The surface covered by the binder is a patch of strands and loops on deoxyuridine 5'-triphosphate nucleotidohydrolase from Helicobacter pylori. The strands present aliphatic side chains and lysines, while the loops carry aspartates, an asparagine and a tyrosine, among other residues. The binder is a 124-residue nanobody that meets this patch mainly through two of its loops, CDR2 and CDR3. Every structure and every effect on binding described here is computed, not measured.

Target sequence: MKIKIQKIHPNALIPKYQTDGSSGFDLHAVEEVMIKPHSVGLVKIGICLSLEVGYELQVRTRSGLALNHQVMVLNSPGTVDNDYRGEIKVILANLSDKDFKVQVGDRIAQGVVQKTYKAEFIECEQLDETSRGSGGFGSTGVSKA

Starting nanobody: QVQLQESGGGLVQAGGSLRLSCTTSGFTFSISIDSWFRQAPGEEREFVGAILSRYIVTDYADSVKGRFTISRDNAKNTFYLQMNSLKTEDTAVYYCAKMNVRFWGNTAKEYDYWGQGTQVTVSS

Here is the predicted structure of the unmutated complex.
């Protein structure tokens, strides 16, 4: 699918998927940010997207940051609606005991374009039965005599 | 039943200062994005600045950076806009707004709850 993208910062980079099989594309910081231990920071990406109706952008933690630096996207997945045209910004949480310095161009999150569906809720008094039912932890819920 | 109420608007001379307050009630989430928007006659609502509640994380429109500061008093369920070095271009109705943290949005459409607005007039 094609997505129109606007750079609004001189340091902005157009995202790329790392491999043909990657589900997410990297989001690159446009400014330096220092995130103190056990603290939160806002990182600007310097791009705006035009998503089609029926899609959203999810902003997700990069696994390498989580594993190696204990840094995550605070509200992962950040859910960017299809009609949002503002700058993509990432809220990072630093769970470690060390300063985490974001430098210009650092890949600090990933974006995943996701198809969405709108539900129409139909209220009913009773749901249809299934083999699982409401048991959750066993189909019968009875294991003793 | 979430309610936001602005106060502190008024008339001020250019170069002066003013502090707006937004008192909230009925909001049950501990984390939100609290924001100020403004609207001049015939214009759309314009983002002024935002703060992530419970943290020292803020963002501001370029036109107000260095002059405006957002702060919060969680004990009073109130957040503030301190406006310094005011210019005639800052004349507008100022609205406080609040959203659940789905992402960091800076357009009016993203915000779930709104105050009624307070007039700020900056005279030359």
């Amino acid at each position: 699918m094609k997505i129109k993208i606007q750079k609004i910062h001189p340091n902005a980079l157009i995202p790329k998927y790392q491999t043909d099989g990657s589900s997410g594309f990297d989001l690159h910081a446009v400014e330096e940010v220092m995130i103190k231990p056990h603290s939160v920071g806002l990182v600007k990406i310097g791009i705006c997207l035009s998503l089609e109706v029926g899609y959203e952008l999810q902003v997700r933690t990069r696994s390498g940051l989580a594993l190696n630096h204990q840094v995550m996207v605070l509200n992962s997945p950040g859910t960017v609606d299809n009609d949002y045209r503002g700058e993509i910004k990432v809220i990072l949480a630093n769970l470690s005991d060390k300063d985490f310095k974001v430098q210009v161009g650092d890949r600090i999150a990933q974006g995943v374009v996701q198809k969405t569906y709108k539900a129409e809720f139909i209220e009913c008094e009773q749901l249809d039965e299934t083999s699982r039912g409401s048991g959750g932890f066993g189909s019968t819920g009875v294991s003793k005599a | 039943q979430v309610q936001l109420q602005e106060s502190g608007g008024g008339l001020v001379q250019a170069g002066g200062s003013l502090r707006l307050s937004c008192t909230t009630s009925g909001f049950t989430f501990s984390i939100s994005i609290d924001s100020w928007f403004r609207q001049a006659p015939g214009e759309e609502r314009e983002f002024v600045g935002a703060i992530l509640s419970r943290y020292i994380v803020t963002d501001y429109a370029d036109s107000v950076k260095g002059r405006f500061t957002i702060s919060r008093d969680n004990a009073k369920n109130t957040f503030y806009l301190q406006m310094n070095s005011l210019k005639t271009e800052d004349t507008a109705v100022y609205y406080c707004a609040k959203m659940n943290v789905r992402f960091w949005g800076n357009t009016a459409k993203e915000y779930d709850y709104w105050g009624q607005g307070t007039q700020v007039t900056v005279s030359s």

Residues are numbered sequentially along each chain, without an antibody numbering scheme. Each round changes the binder and compares it with the baseline, the best design so far, which at first is the starting nanobody.

Problem: Round 1 puts tyrosine in place of Asp59, a CDR2 residue that rests against target Leu42 and forms salt bridges with target Lys44 and Lys89. How does a ring compare with an acid here?

Solution: The change is predicted to impair binding, and Asp59 stays. The model cannot place the variant reliably. Tyrosine has no negative charge to offer the lysines, which is the likely cost.

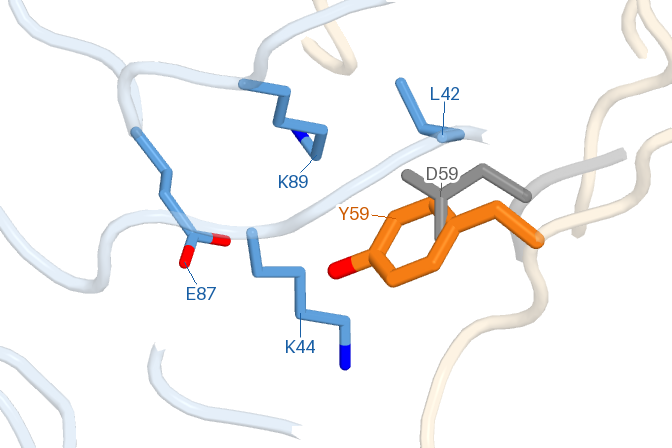
Tyrosine (orange) in place of binder Asp59 (gray), with target Leu42, Lys44, Glu87 and Lys89 (blue). These views use one predicted model apiece and draw its polar contacts as dashes; a bond that most other predictions lack is treated as absent in the text.

Problem: In CDR3, Trp104 lies against target Leu42, Lys89 and Ile91. What happens in round 2, with methionine in place of Trp104?

Solution: This is computed to be unfavorable, so the baseline stands. No dependable complex emerges. Methionine is hydrophobic too, but its thin, flexible chain probably cannot cover these strand residues as a broad indole ring does.

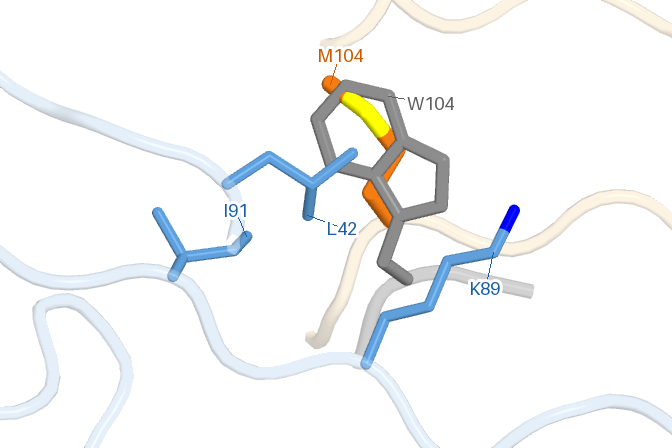
Methionine in place of binder Trp104, with target Leu42, Lys89 and Ile91.

Problem: Round 3 tries isoleucine in place of Gly105, a CDR3 residue that only grazes target Tyr84. What does adding a side chain do?

Solution: The variant is less likely to bind, by the model, and is set aside. Its position on the target is uncertain. Glycine allows backbone angles that isoleucine resists, so the loop may need that freedom, or may simply lack room.

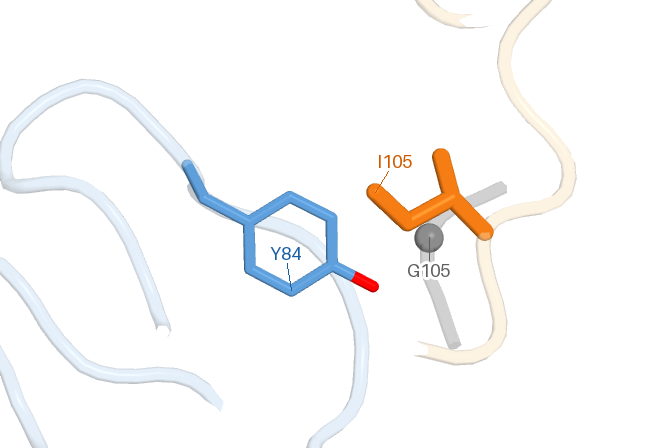
Isoleucine in place of binder Gly105, with target Tyr84.

Problem: Val101 of CDR3 sits against target Asn75. How does round 4 fare with alanine in place of Val101?

Solution: The change is predicted to be beneficial and enters the baseline. Ala101 makes a backbone hydrogen bond to target Asn75, and binder Tyr55 gains contact with target Leu74. Valine branches right beside the backbone, and removing that branch may let the loop settle more comfortably.

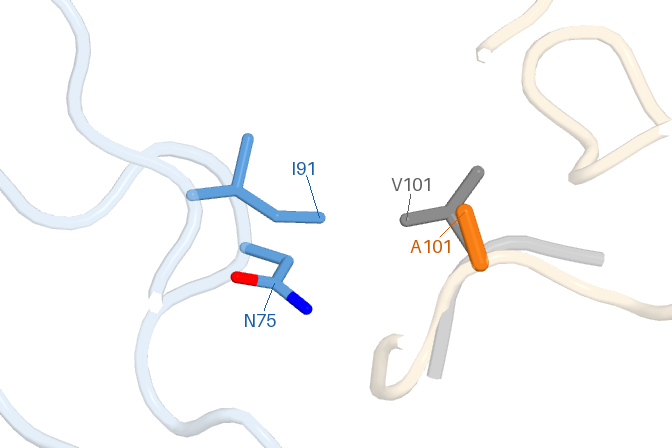
Alanine in place of binder Val101, with target Asn75 and Ile91.

Problem: Round 5 places tyrosine in place of Arg102. This CDR3 arginine makes a backbone hydrogen bond to target Asn75, lies along target Thr79 with their backbones hydrogen-bonded, and forms a salt bridge with target Asp81. What follows?

Solution: The model predicts a strongly deleterious effect, and Arg102 is kept. The variant has no well-defined binding position. Tyrosine cannot supply the salt bridge, and its ring may also disturb the backbone pairing.

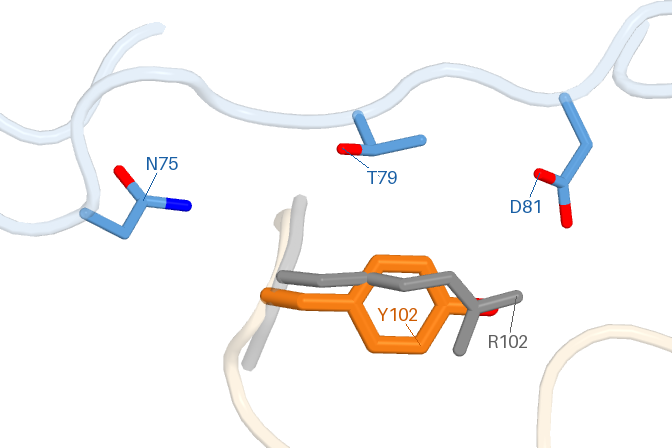
Tyrosine in place of binder Arg102, with target Asn75, Thr79 and Asp81.

Problem: Round 6 combines glycine in place of Arg102, the partner of target Asn75, Thr79 and Asp81, with arginine in place of Thr107, which brushes target Tyr84. What comes of moving the positive charge along CDR3?

Solution: The pair is far inferior by the score, and neither change is retained. The complex is too uncertain to read. Losing Arg102 is a plausible cause, given round 5, but the two changes cannot be separated.

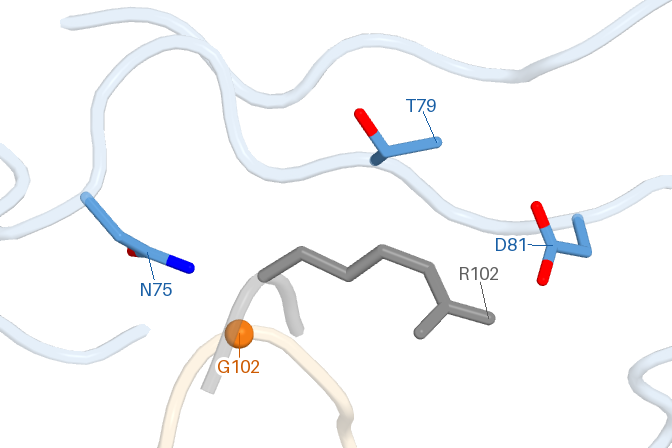
Glycine in place of binder Arg102, with target Asn75, Thr79 and Asp81.

Problem: In CDR3, Phe103 nestles against target Thr79, Val80 and Tyr84, while Glu110 touches that tyrosine and lies near the like charges of target Asp81 and Asp83. How does round 7 do with tryptophan in place of Phe103 and lysine in place of Glu110?

Solution: Together they are predicted to impair binding greatly, leaving the baseline as it is. No trustworthy arrangement results. Lysine might be expected to suit the aspartates, but any such benefit is hidden, and either change could be responsible.

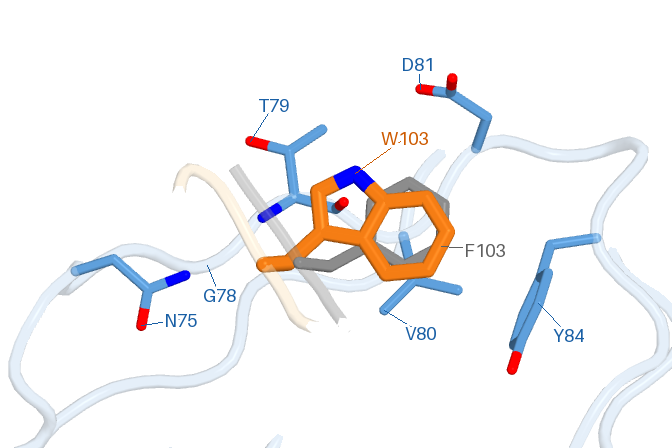
Tryptophan in place of binder Phe103, with target Asn75, Thr79, Val80, Asp81 and Tyr84.

Problem: Round 8 has phenylalanine in place of Trp104, which in this baseline covers target Leu42, Lys89 and Ile91 and makes a backbone hydrogen bond to target Tyr84. How does a smaller aromatic compare?

Solution: It is predicted to be deleterious, and tryptophan remains. The model does not settle on a complex. Since methionine also falls short, the site seems to favor the size or shape of the indole over hydrophobicity alone.

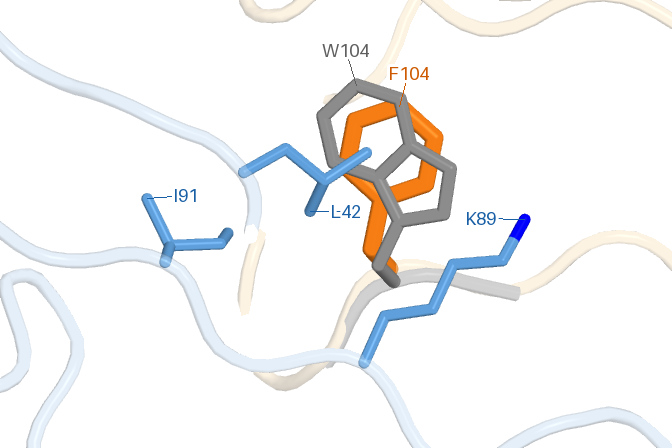
Phenylalanine in place of binder Trp104, with target Leu42, Lys89 and Ile91.

Problem: Thr58 of CDR2 makes only glancing contact with target Leu42. What is the effect of phenylalanine in place of Thr58 in round 9?

Solution: The change is computed to be highly unfavorable and is dropped. The binder's placement becomes unreliable, which so faint an original contact does not explain. A bulky ring might disturb the neighboring binder residues Val57 and Asp59.

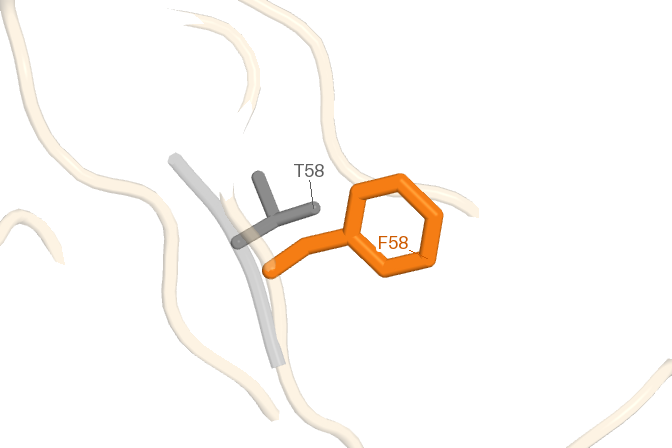
Phenylalanine in place of binder Thr58, with no target residue near enough to be drawn.

Problem: Round 10 pairs alanine in place of Thr58 with methionine in place of Thr107. The threonines lightly touch target Leu42 and Tyr84, respectively. How does this combination rank?

Solution: It is inferior by the score, so both threonines stay. Ala58 has no consistent target contact, while Met107 spreads over target Tyr84, Arg85 and Gly86, and binder Lys109 meets target Asp83. However, binder Tyr55 loses target Leu74, and binder Phe103 loses target Val80. The losses may outweigh the gains, though neither change can be blamed alone.

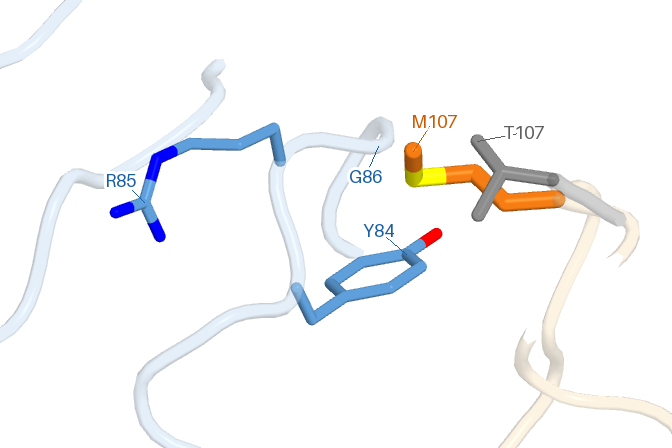
Methionine in place of binder Thr107, with target Tyr84, Arg85 and Gly86.

Problem: Round 11 tests tryptophan in place of Phe103 by itself. How is a larger ring received where phenylalanine meets target Thr79, Val80 and Tyr84?

Solution: By the model, this variant is much less likely to bind, and Phe103 is retained. No clear docking arrangement appears, perhaps because the space is too tight for an indole. This change could account for round 7, leaving the effect of binder Lys110 unknown.

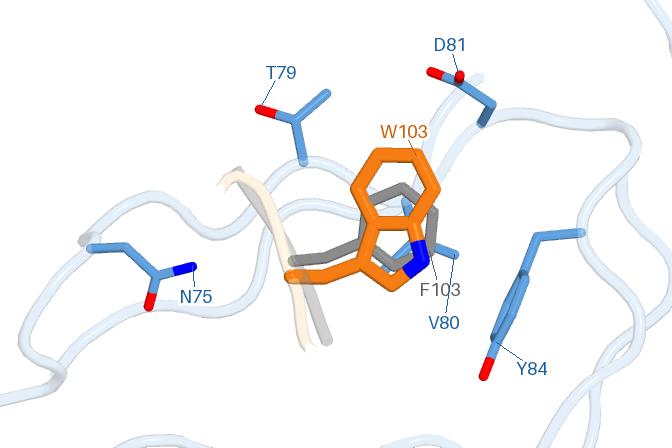
Tryptophan in place of binder Phe103, with target Asn75, Thr79, Val80, Asp81 and Tyr84.

Problem: Round 12 puts tyrosine in place of Asp59 on the baseline that carries Ala101. The aspartate still touches target Leu42 and pairs with target Lys44 and Lys89. What happens in this setting?

Solution: The change is predicted to be severely deleterious and is not adopted. Again the complex is poorly defined. A loss in both backgrounds supports the inference that the salt bridges matter.

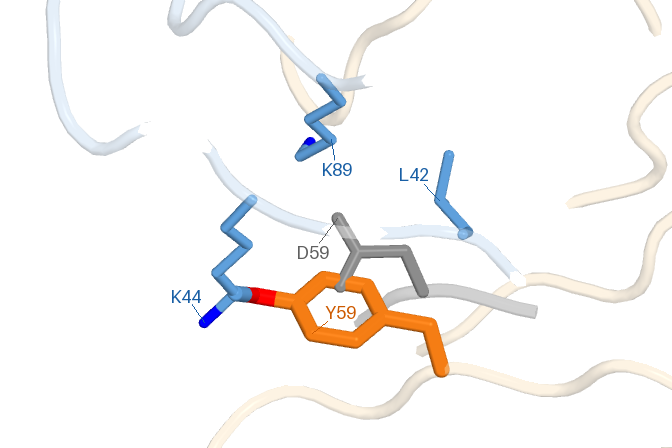
Tyrosine in place of binder Asp59, with target Leu42, Lys44 and Lys89.

Problem: Round 13 brings glutamine in place of Trp104 and tyrosine in place of Glu110. The tryptophan contacts target Leu42, Tyr84, Lys89 and Ile91, and the glutamate leans on target Tyr84 near Asp81 and Asp83. What is the net effect?

Solution: The combination is computed to be very unfavorable, and the baseline holds. No new contacts can be assigned with confidence. Polar glutamine probably covers the hydrophobic patch poorly, in keeping with the other replacements of Trp104, although Tyr110 may contribute.

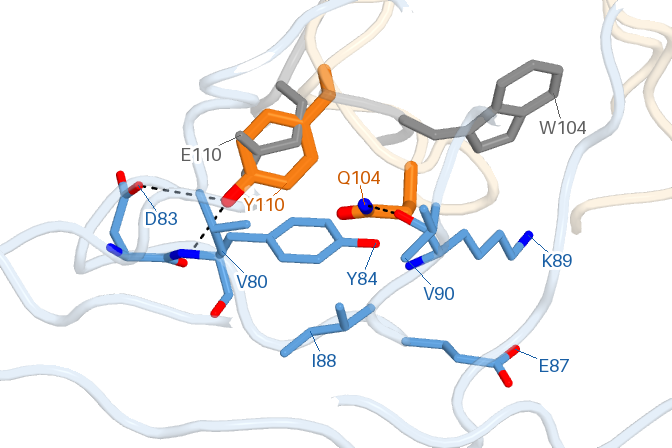
Glutamine in place of binder Trp104 and tyrosine in place of binder Glu110, with target residues including Val80, Asp83, Tyr84 and Lys89.

Problem: Leu52 of CDR2 presses against target Ile91. What does tyrosine in place of Leu52 do in round 14?

Solution: It is predicted to impair binding sharply, so leucine stays. The model finds no convincing fit. Leucine and isoleucine make a compact nonpolar contact, which a longer, rigid ring with a polar tip may disrupt.

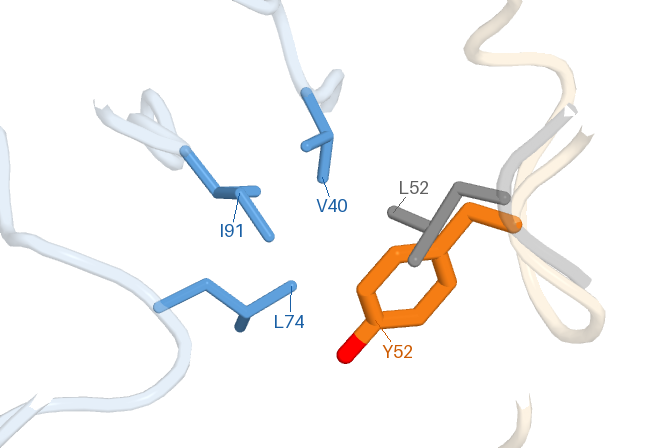
Tyrosine in place of binder Leu52, with target Val40, Leu74 and Ile91.

Problem: Round 15 uses leucine in place of Ala101, which has a backbone hydrogen bond to target Asn75, and glutamate in place of Thr107, which skims target Tyr84. How do the longer side chains fare?

Solution: The pair is superior by the score, and both join the baseline. Leu101 reaches target Leu74, Asn75 and Ile91, and Glu107 lies against target Tyr84. Binder Lys109 gains contact with target Asp83, while binder Tyr55 parts from target Leu74. Leucine branches farther from the backbone than valine, so it may add hydrophobic contact without crowding the loop, but either change could supply the gain.

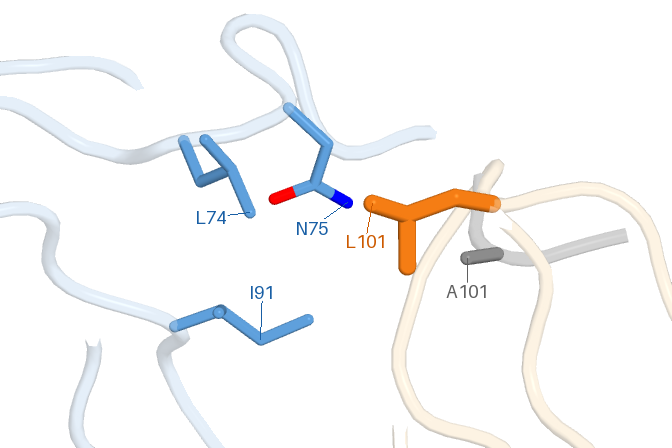
Leucine in place of binder Ala101, with target Leu74, Asn75 and Ile91.

Problem: Binder Asp59 now touches target Leu42 and forms a salt bridge with target Lys89. What results in round 16 from lysine in place of Asp59?

Solution: The variant is far less likely to bind, by the model, and is discarded. Its placement is doubtful. A positive charge facing the target's lysines probably turns attraction into repulsion and, like tyrosine, forfeits the salt bridge.

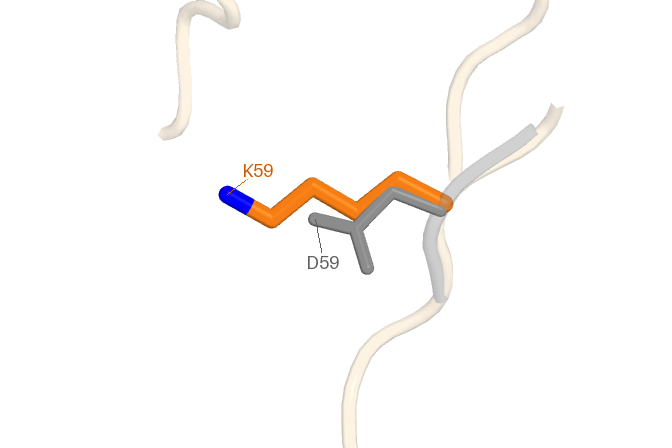
Lysine in place of binder Asp59, with the old binder laid onto the new pose and no target residue near enough to be drawn.

Problem: Round 17 sets glutamate in place of Asn106, a CDR3 residue in marginal contact with target Tyr84 and Lys89. What does a negative charge do here?

Solution: It is predicted to improve binding greatly and is carried into the baseline. Glu106 lies against target Lys89 and forms a salt bridge with it. Binder Glu107 gains contact with target Arg85, while binder Leu101 loses target Ile91. Glutamate's charge and extra reach probably turn a loose approach to the lysine into a useful pairing.

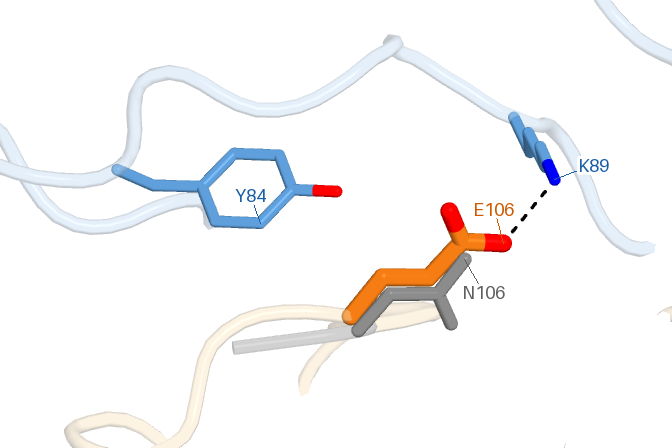
Glutamate in place of binder Asn106, with target Tyr84 and Lys89.

The best design overall is that of round 17, with leucine in place of Val101, glutamate in place of Asn106 and glutamate in place of Thr107. It is far superior to the start by the score, and its predicted interface is moderately confident.

Final nanobody: QVQLQESGGGLVQAGGSLRLSCTTSGFTFSISIDSWFRQAPGEEREFVGAILSRYIVTDYADSVKGRFTISRDNAKNTFYLQMNSLKTEDTAVYYCAKMNLRFWGEEAKEYDYWGQGTQVTVSS

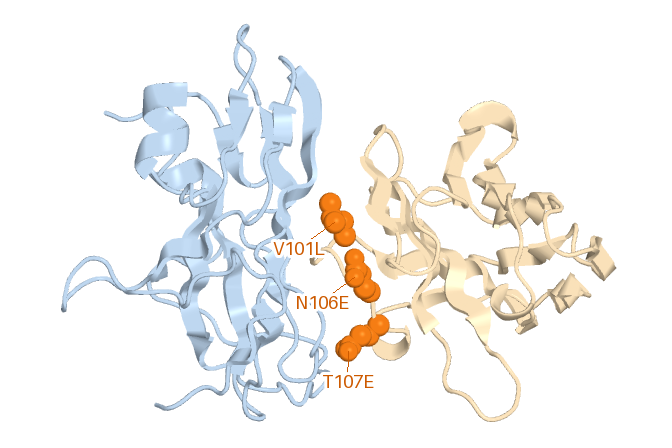
The whole final complex, with the target in pale blue, the binder in pale orange and the side chains that differ from the start as orange spheres.

The predictions favor a binder that matches this target's charges locally. That means acids at binder positions 59 and 106, both facing target Lys89 and the former also Lys44, and arginine at 102 to meet target Asp81 while its backbone pairs with target Thr79. They also favor closely fitted hydrophobic side chains: binder Trp104 over target Leu42, Lys89 and Ile91, binder Phe103 against target Thr79, Val80 and Tyr84, and leucine at binder position 52. Binder Tyr55 and Val57 cover the area around target Val40, though alternatives there are untested. At binder position 101, alanine is preferred to valine, and leucine is favored in combination with glutamate at 107.

By the same predictions, the changes to avoid in the binder are removing or reversing the charge at 59, replacing Arg102, shrinking Trp104, enlarging Phe103, and adding bulk at 52, 58 or 105.